# Design review: an antibody Fv against a KTSC domain-containing protein

The target was a bacterial KTSC domain-containing protein.

Target sequence: MHGLDSLSLAAAGYDAREKELTLAFRHGGIYRYFGVPRRAYRALMRAESKGQFFTGQIRGHYRFEKLDSP

Starting Fv, numbered sequentially along its heavy (H:) and light (L:) chains: VH: EVQLVESGGDLVKPGGSLKLSCAASGFTVSSKIMSWVRQTPDKRLEWVATIFSGGGRTYYPDTVKGRFTISRDNAKNTLYLQMSSLKSEDTAMYYCTRVWVSTTNLALVIAYWGQGTSVTVSS VL: NIMMTQSPSSLAVSAGEKVTMNCKSSQSLVGDNGINKYLAWYQQKPGQSPKLLIYWVSNRYSGVPDRFTGSGSGTDFTLTISSVQTEDLAVYYCHQGIIYSPQTFGGGTKLEIK

In silico complex, binder last:
């Protein structure tokens, strides 16, 4: 699914109140992940490779929706 | 050409209910992020509801949460705002809006605004 | 919620003059990646709906004349009109559109032409 270019995170944001992680990918759209603890968000932001962290720790671990198209 | 045409604004008593409609043309409502923004008599703008594309997850500020419901009817290409337990502070011009978001950052930008429909909540 | 404060609340200038109006946020509008892109400006002419003027702090929307310039970062943002025209009579609103936070608007700056 993801080549190195397709895993380019452009932006990330977190709502601690709702435990919602929002990720924008340069060429893959915008996704919201649910039930994400704050520690996972902070680990993502501190990761040396955010793409590898996403693939290993976020993708497939949380329910999600694509926000910018069905 | 993108058009957003609101209707259903009225004079209602406090505690009443009202359902606003927004007929969309030039695009498919379900494929876009849609919001309602209101303008109070003192000309301040306040966001009141968003429905995201796809699964249609909805969000509200605390001022209207539990009282307002944004929804859409894809067959009619129409956005709705169901308002209940109306208060005098809900008096405003209500705008249907189409929202754009960039894949390079997470900024919501209100690209299109309807002409508005007026709601007055008064005894 | 992020409060947006605009100043001045109103001003009047002669056509051809330069106008600067300010928007301040109660929190930094810089994303965690260090890029401040959440700020937009809307123009509302008398009797009309608001319309998008500037997005991502400094990008002019389609059809917006280049006399309109947005700038700023962090918590402090500016809309400048380099040579005001009579058709610029309007209220100008700043807006933060963070997708993961409640959206908020400034109170507006009313621009009048003498």
């Amino acid at each position: 699914m993801h080549g190195l270019d397709s895993l380019s995170l452009a932006a990330a944001g977190y709502d601690a109140r709702e435990k919602e992680l929002t990720l924008a990918f340069r060429h893959g759209g915008i996704y919201r992940y649910f039930g994400v603890p704050r520690r996972a968000y902070r680990a993502l932001m501190r990761a040396e490779s955010k793409g590898q962290f996403f693939t290993g720790q976020i993708r497939g671990h949380y329910r999600f929706e694509k926000l910018d198209s069905p | 050409e993108v058009q957003l045409v609101e209707s259903g604004g009225d004079l209602v008593k406090p505690g009443g209910s009202l359902k606003l409609s927004c007929a969309a043309s030039g695009f498919t409502v379900s494929s876009k992020i849609m919001s309602w923004v209101r303008q109070t008599p003192d000309k301040r703008l306040e966001w009141v509801a968003t429905i995201f594309s796809g699964g249609g997850r909805t969000y509200y500020p605390d001022t209207v949460k539990g009282r307002f419901t944004i929804s859409r009817d894809n067959a009619k290409n129409t956005l709705y705002l169901q308002m209940s337990s109306l208060k005098s502070e809900d008096t405003a011009m209500y705008y249907c809006t189409r929202v754009w978001v960039s894949t390079t950052n997470l900024a919501l930008v209100i690209a299109y605004w309807g002409q508005g429909t007026s709601v007055t909540v008064s005894s | 919620n992020i409060m947006m404060t605009q100043s001045p609340s109103s001003l009047a200038v002669s056509a051809g003059e330069k106008v600067t109006m300010n928007c301040k946020s109660s929190q930094s509008l810089v994303g965690d990646n260090g890029i401040n892109k959440y700020l937009a400006w809307y123009q509302q002419k008398p009797g009309q709906s608001p319309k998008l003027l500037i997005y991502w702090v400094s990008n002019r929307y389609s059809g917006v004349p280049d006399r309109f310039t947005g700038s700023g970062s962090g918590t402090d943002f500016t809309l400048t009109i380099s040579s005001v025209q009579t058709e610029d009579l309007a209220v100008y609103y700043c807006h933060q559109g963070i997708i993961y936070s409640p959206q908020t608007f400034g109170g507006g700056t009313k621009l009048e032409i003498k």

Every structure and effect on binding described here was predicted by computation, not measured.

## Step 1: H:Ser53Asp + L:Asn33Phe

H:Ser53, in CDR-H2, hydrogen-bonded to the backbone of target Leu67 and Ser69, while L:Asn33, in CDR-L1, grazed target Ala10 and Ala11. The pair brought a predicted gain and became the working design.

L:Phe33 lay against target Leu9, Ala10, Ala11, Met45 and Lys50. H:Asp53 bonded to the backbone of target Asp68, despite their like charges. Covering the largely nonpolar patch with a ring probably helped, but neither swap was tested alone.

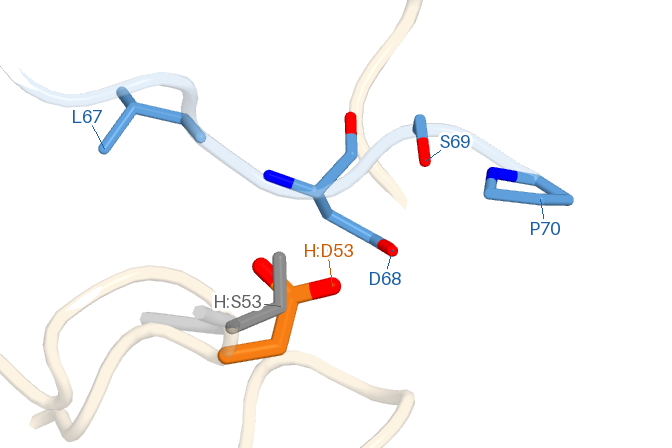
H:Ser53Asp beside target Leu67 to Pro70, with the old side chain gray, the new one orange and target residues blue. These views use one predicted model apiece and draw its polar contacts as dashes; the text follows the consensus of the predictions, so the two can differ.

## Step 2: H:Gly55Val

H:Gly55, in CDR-H2, made faint contact with target Glu65. Valine left the score about level and was not kept.

It met target Phe34 and Glu65 and bonded to the latter through its backbone. Among other shifts, H:Phe52 left target Leu67 and H:Tyr59 lost its bond to target Arg32, so gains and losses may have cancelled.

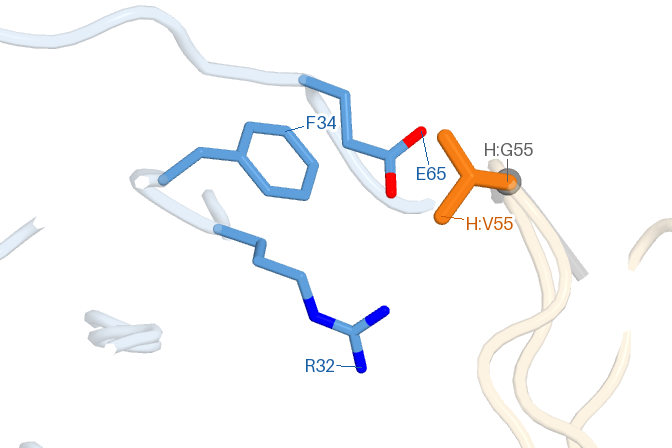
H:Gly55Val near target Arg32, Phe34 and Glu65, with the old binder laid onto the new pose.

## Step 3: H:Val101Pro + L:Tyr100His

H:Val101, in CDR-H3, rested on target Ile30, and L:Tyr100, in CDR-L3, on target Gly13. The variant was inferior by the score and was dropped.

The binder took a different pose, with proline only brushing target Ile30 and histidine finding no steady partner. A constrained loop, a smaller ring or both could have been responsible.

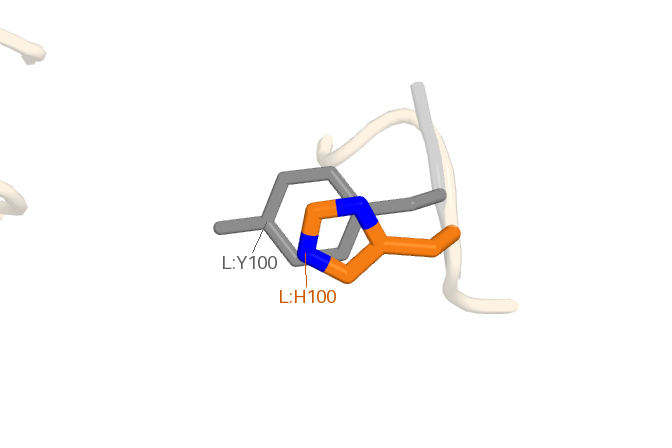
L:Tyr100His, with the old binder laid onto the new pose and no target residue near enough to draw.

## Step 4: H:Lys32Arg

H:Lys32, in CDR-H1, just reached target Pro70. The prediction hardly moved, and lysine stayed. Arginine held no steady target contact, suggesting a peripheral position.

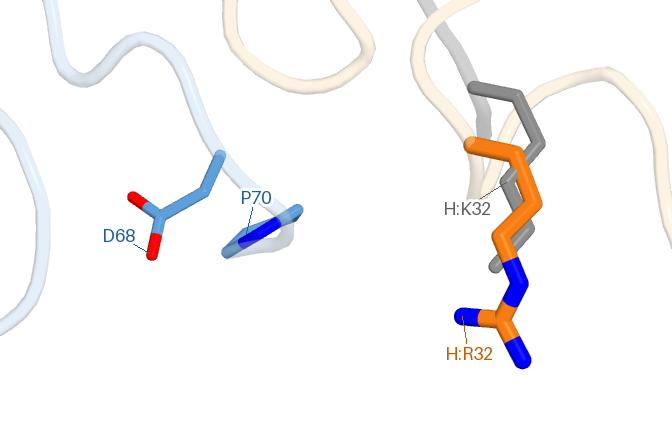
H:Lys32Arg with target Asp68 and Pro70.

## Step 5: H:Ile33Tyr + L:Tyr100Met

H:Ile33, in CDR-H1, skimmed target Asp68, while L:Tyr100 sat against target Gly13. A large predicted loss ruled the pair out.

H:Tyr33 bonded to the backbone of target Leu67 and Asp68, and methionine lay across target Gly13, Tyr14, Glu20 and Thr22. L:Ile99 lost its backbone bond to target Arg32, but the contacts did not readily explain so large a drop.

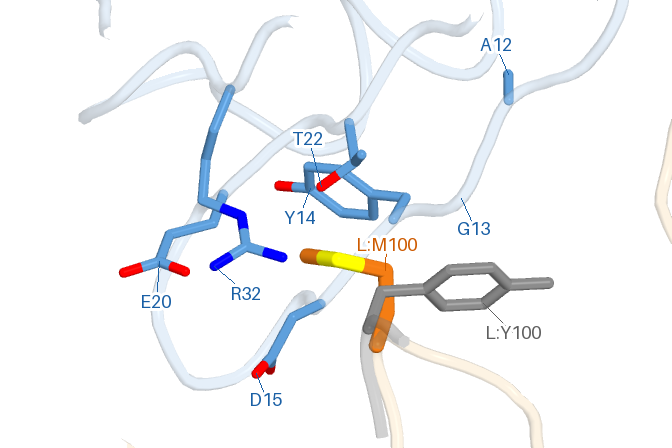
L:Tyr100Met among target Gly13, Tyr14, Glu20, Thr22 and their neighbours.

## Step 6: H:Phe52Ile

H:Phe52, in CDR-H2, leaned on target Leu67. Isoleucine scored about the same and was not adopted. It kept that contact, which apparently did not require an aromatic ring.

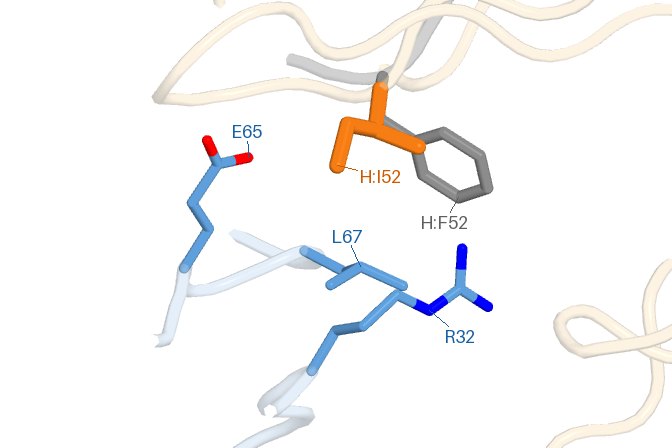
H:Phe52Ile with target Arg32, Glu65 and Leu67.

## Step 7: L:Asp32Tyr

L:Asp32, in CDR-L1, touched target Ala12 and Met45 and hydrogen-bonded to target Tyr41. The swap produced a predicted loss, so aspartate remained.

Tyrosine kept the bond and lay against the target helix at Tyr41 and Met45, but no longer against Ala12. A compact carboxylate may have suited this spot better than a bulky ring.

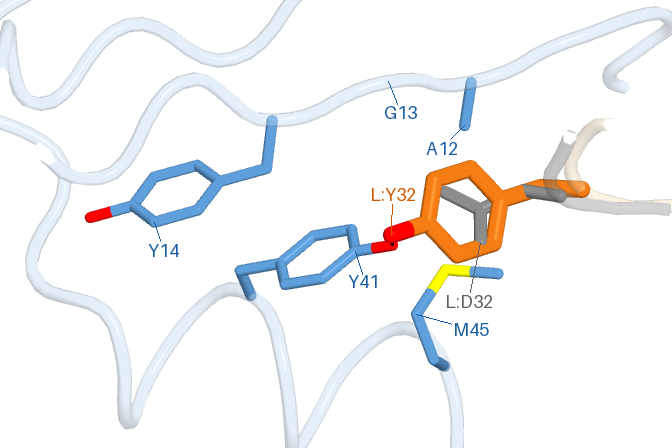
L:Asp32Tyr near target Ala12, Tyr41 and Met45.

## Step 8: H:Phe52Trp

H:Phe52 still had target Leu67 as its partner. Tryptophan proved superior by the score and entered the working design.

The indole reached target Arg32 as well as Leu67, and its broad face plausibly suited both the cationic and the aliphatic side chain. H:Gly55 gained a backbone bond to target Glu65, and H:Arg57 replaced H:Lys65 in a salt bridge with target Glu18. L:Ile99 traded its bond to target Arg32 for contact with Thr22.

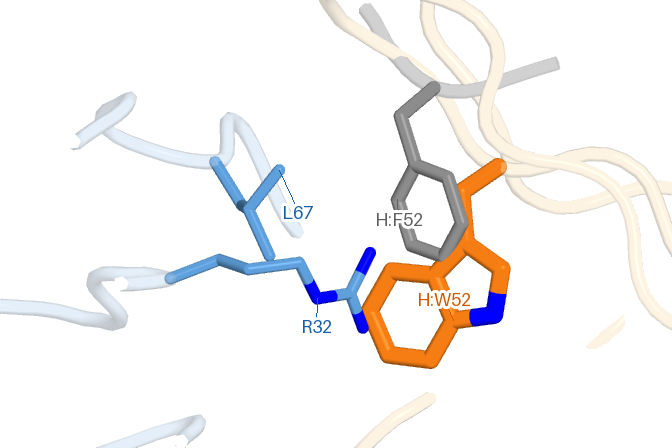
H:Phe52Trp with target Arg32 and Leu67.

## Step 9: L:Tyr100Phe

In the new working design, L:Tyr100 contacted target Gly13, Tyr14, Asp15, Glu20 and Thr22, and hydrogen-bonded to Glu20, Thr22 and Arg32. Removing its hydroxyl caused a large predicted loss, and tyrosine was retained.

Phenylalanine touched only target Gly13, and H:Trp52 lost contact with target Arg32. The hydroxyl had probably anchored the ring among the polar side chains of the target's strands.

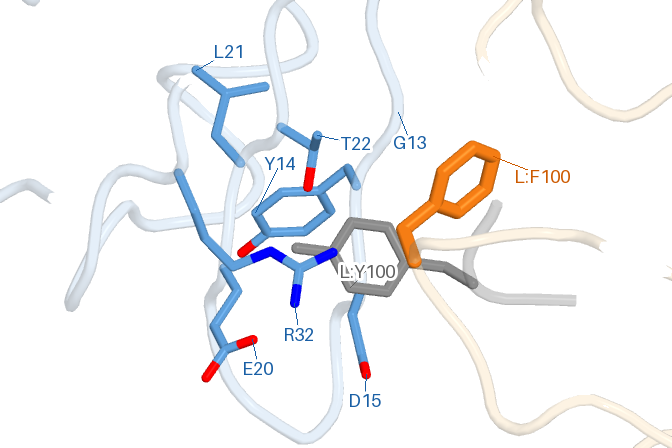
L:Tyr100Phe with target Gly13 to Asp15, Glu20 to Thr22, and Arg32.

## Step 10: H:Ser31Leu + H:Asp53Gly

H:Ser31, in CDR-H1, grazed target Asp68, while H:Asp53 pressed against that residue and bonded to its backbone. By the score the result was far inferior, and it was discarded.

Both new residues made only glancing contacts, and L:Tyr100 lost its bonds to target Glu20 and Thr22. Releasing the target's C-terminal loop may have unsettled the wider interface, although the leucine could also have contributed.

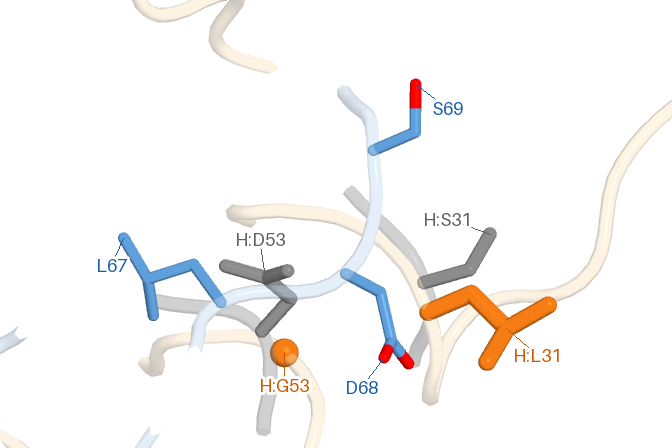
H:Ser31Leu + H:Asp53Gly beside target Leu67, Asp68 and Ser69.

## Step 11: L:Tyr100Asp

L:Tyr100 lay along target Gly13 to Asp15 and bonded to Glu20, Thr22 and Arg32. The predicted loss with aspartate was large, leaving the working design unchanged.

Aspartate contacted target Gly13 and Tyr14 and bonded to the Tyr14 backbone. It was probably too short to reach tyrosine's polar partners, and its charge may have been unwelcome near target Asp15 and Glu20.

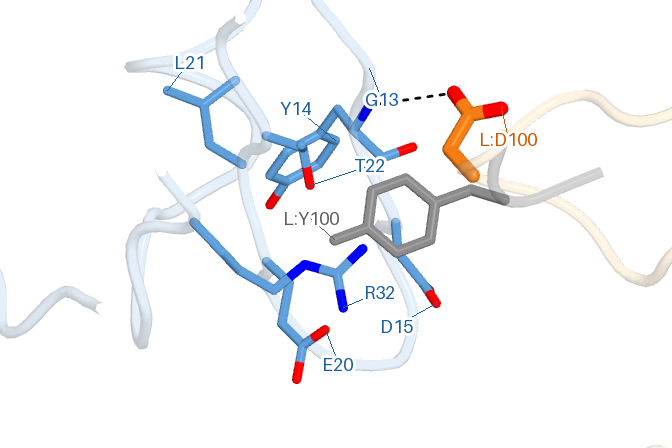
L:Tyr100Asp near target Gly13, Tyr14, Asp15 and Glu20.

## Step 12: H:Gly54Arg + H:Leu106Val

H:Gly54, in CDR-H2, brushed target Glu65, and H:Leu106, in CDR-H3, covered target Ala11, Ala12, Thr22, Ala24 and Ile30. This pair was far inferior by the score and was set aside.

Arginine met target Glu65 and made a backbone bond to Arg32, while valine kept only target Ala11 and Ala24. Hydrogen bonds to target Tyr41, Glu65 and Asp68 disappeared elsewhere. Valine may have underfilled the nonpolar patch, or arginine may have distorted its glycine-rich loop.

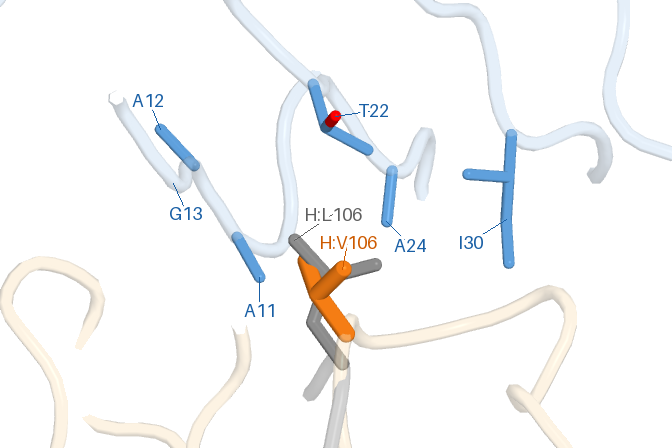
H:Leu106Val with target Ala11 to Gly13, Thr22, Ala24 and Ile30.

## Step 13: H:Ser102Gly

H:Ser102, in CDR-H3, had only marginal contact with target Ile30. Glycine gave a predicted gain and was carried forward.

Its contact was equally marginal and did not explain the result. Glycine's backbone freedom might have eased the loop's conformation.

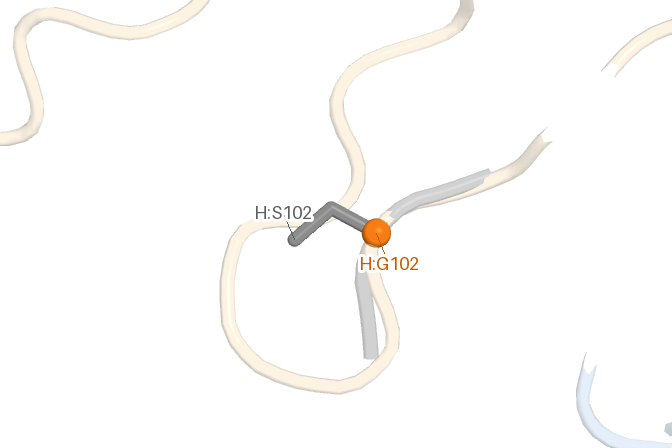
H:Ser102Gly, with no target residue near enough to draw.

## Step 14: H:Lys32Arg

In the updated working design, H:Lys32 still skimmed target Pro70. The score was essentially unchanged, and the swap was left out. Arginine now rested on Pro70, a contact that seemed to add little.

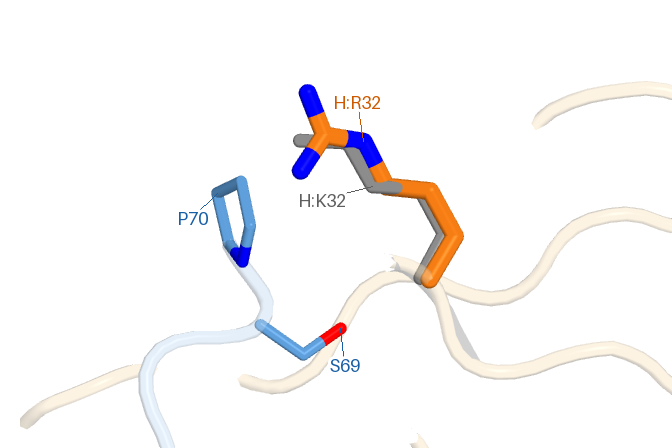
H:Lys32Arg with target Ser69 and Pro70.

## Step 15: L:Tyr100Asn

L:Tyr100 still spanned target Gly13 to Asp15 and bonded to Glu20, Thr22 and Arg32. Asparagine led to a large predicted loss and was rejected.

It kept contact with target Gly13 to Asp15 and bonded to Thr22 and the Glu20 backbone, but not to Arg32. Polarity without tyrosine's reach and ring appeared insufficient.

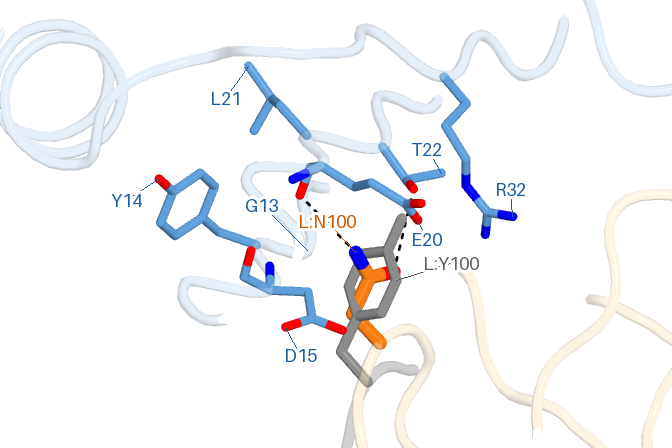
L:Tyr100Asn among target Gly13 to Asp15, Glu20, Thr22 and Arg32.

## The final design

The best design carried H:Phe52Trp + H:Ser53Asp + H:Ser102Gly + L:Asn33Phe. It was far superior to the start by the score, and its interface was predicted with confidence.

Final sequence: VH: EVQLVESGGDLVKPGGSLKLSCAASGFTVSSKIMSWVRQTPDKRLEWVATIWDGGGRTYYPDTVKGRFTISRDNAKNTLYLQMSSLKSEDTAMYYCTRVWVGTTNLALVIAYWGQGTSVTVSS VL: NIMMTQSPSSLAVSAGEKVTMNCKSSQSLVGDFGINKYLAWYQQKPGQSPKLLIYWVSNRYSGVPDRFTGSGSGTDFTLTISSVQTEDLAVYYCHQGIIYSPQTFGGGTKLEIK

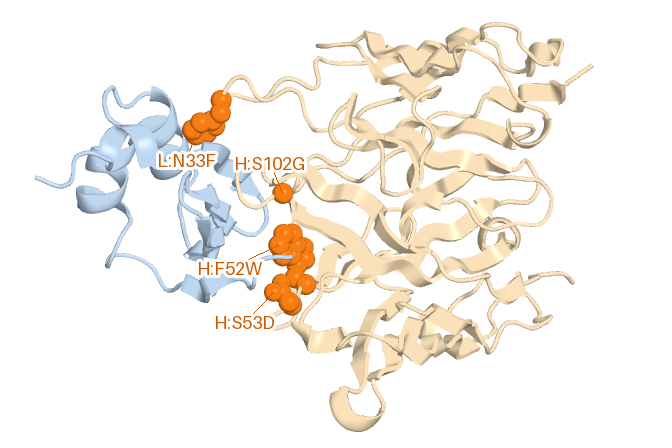
The final complex, with the target pale blue, the binder pale orange and the changed side chains as orange spheres.

## What this target wants from a binder

The predictions favored tyrosine at L:100, with its ring along target Gly13 to Asp15 and hydrogen bonds to Glu20, Thr22 and Arg32. They also favored tryptophan at H:52 against target Arg32 and Leu67, glycine at H:102, and aspartate over tyrosine at L:32, beside target Tyr41. L:Phe33 on the target's Leu9 to Ala12 stretch and Met45, and H:Asp53 at the target's Asp68 backbone, were supported as a pair. H:Leu106 and H:Val101 supplied nonpolar cover around target Ile30.

The clearest thing to avoid was replacing L:Tyr100, since every variant that did so brought a predicted loss. Shortening H:Leu106, removing the H:Asp53 side chain and placing proline at H:101 also looked risky, though each was tried only alongside another swap.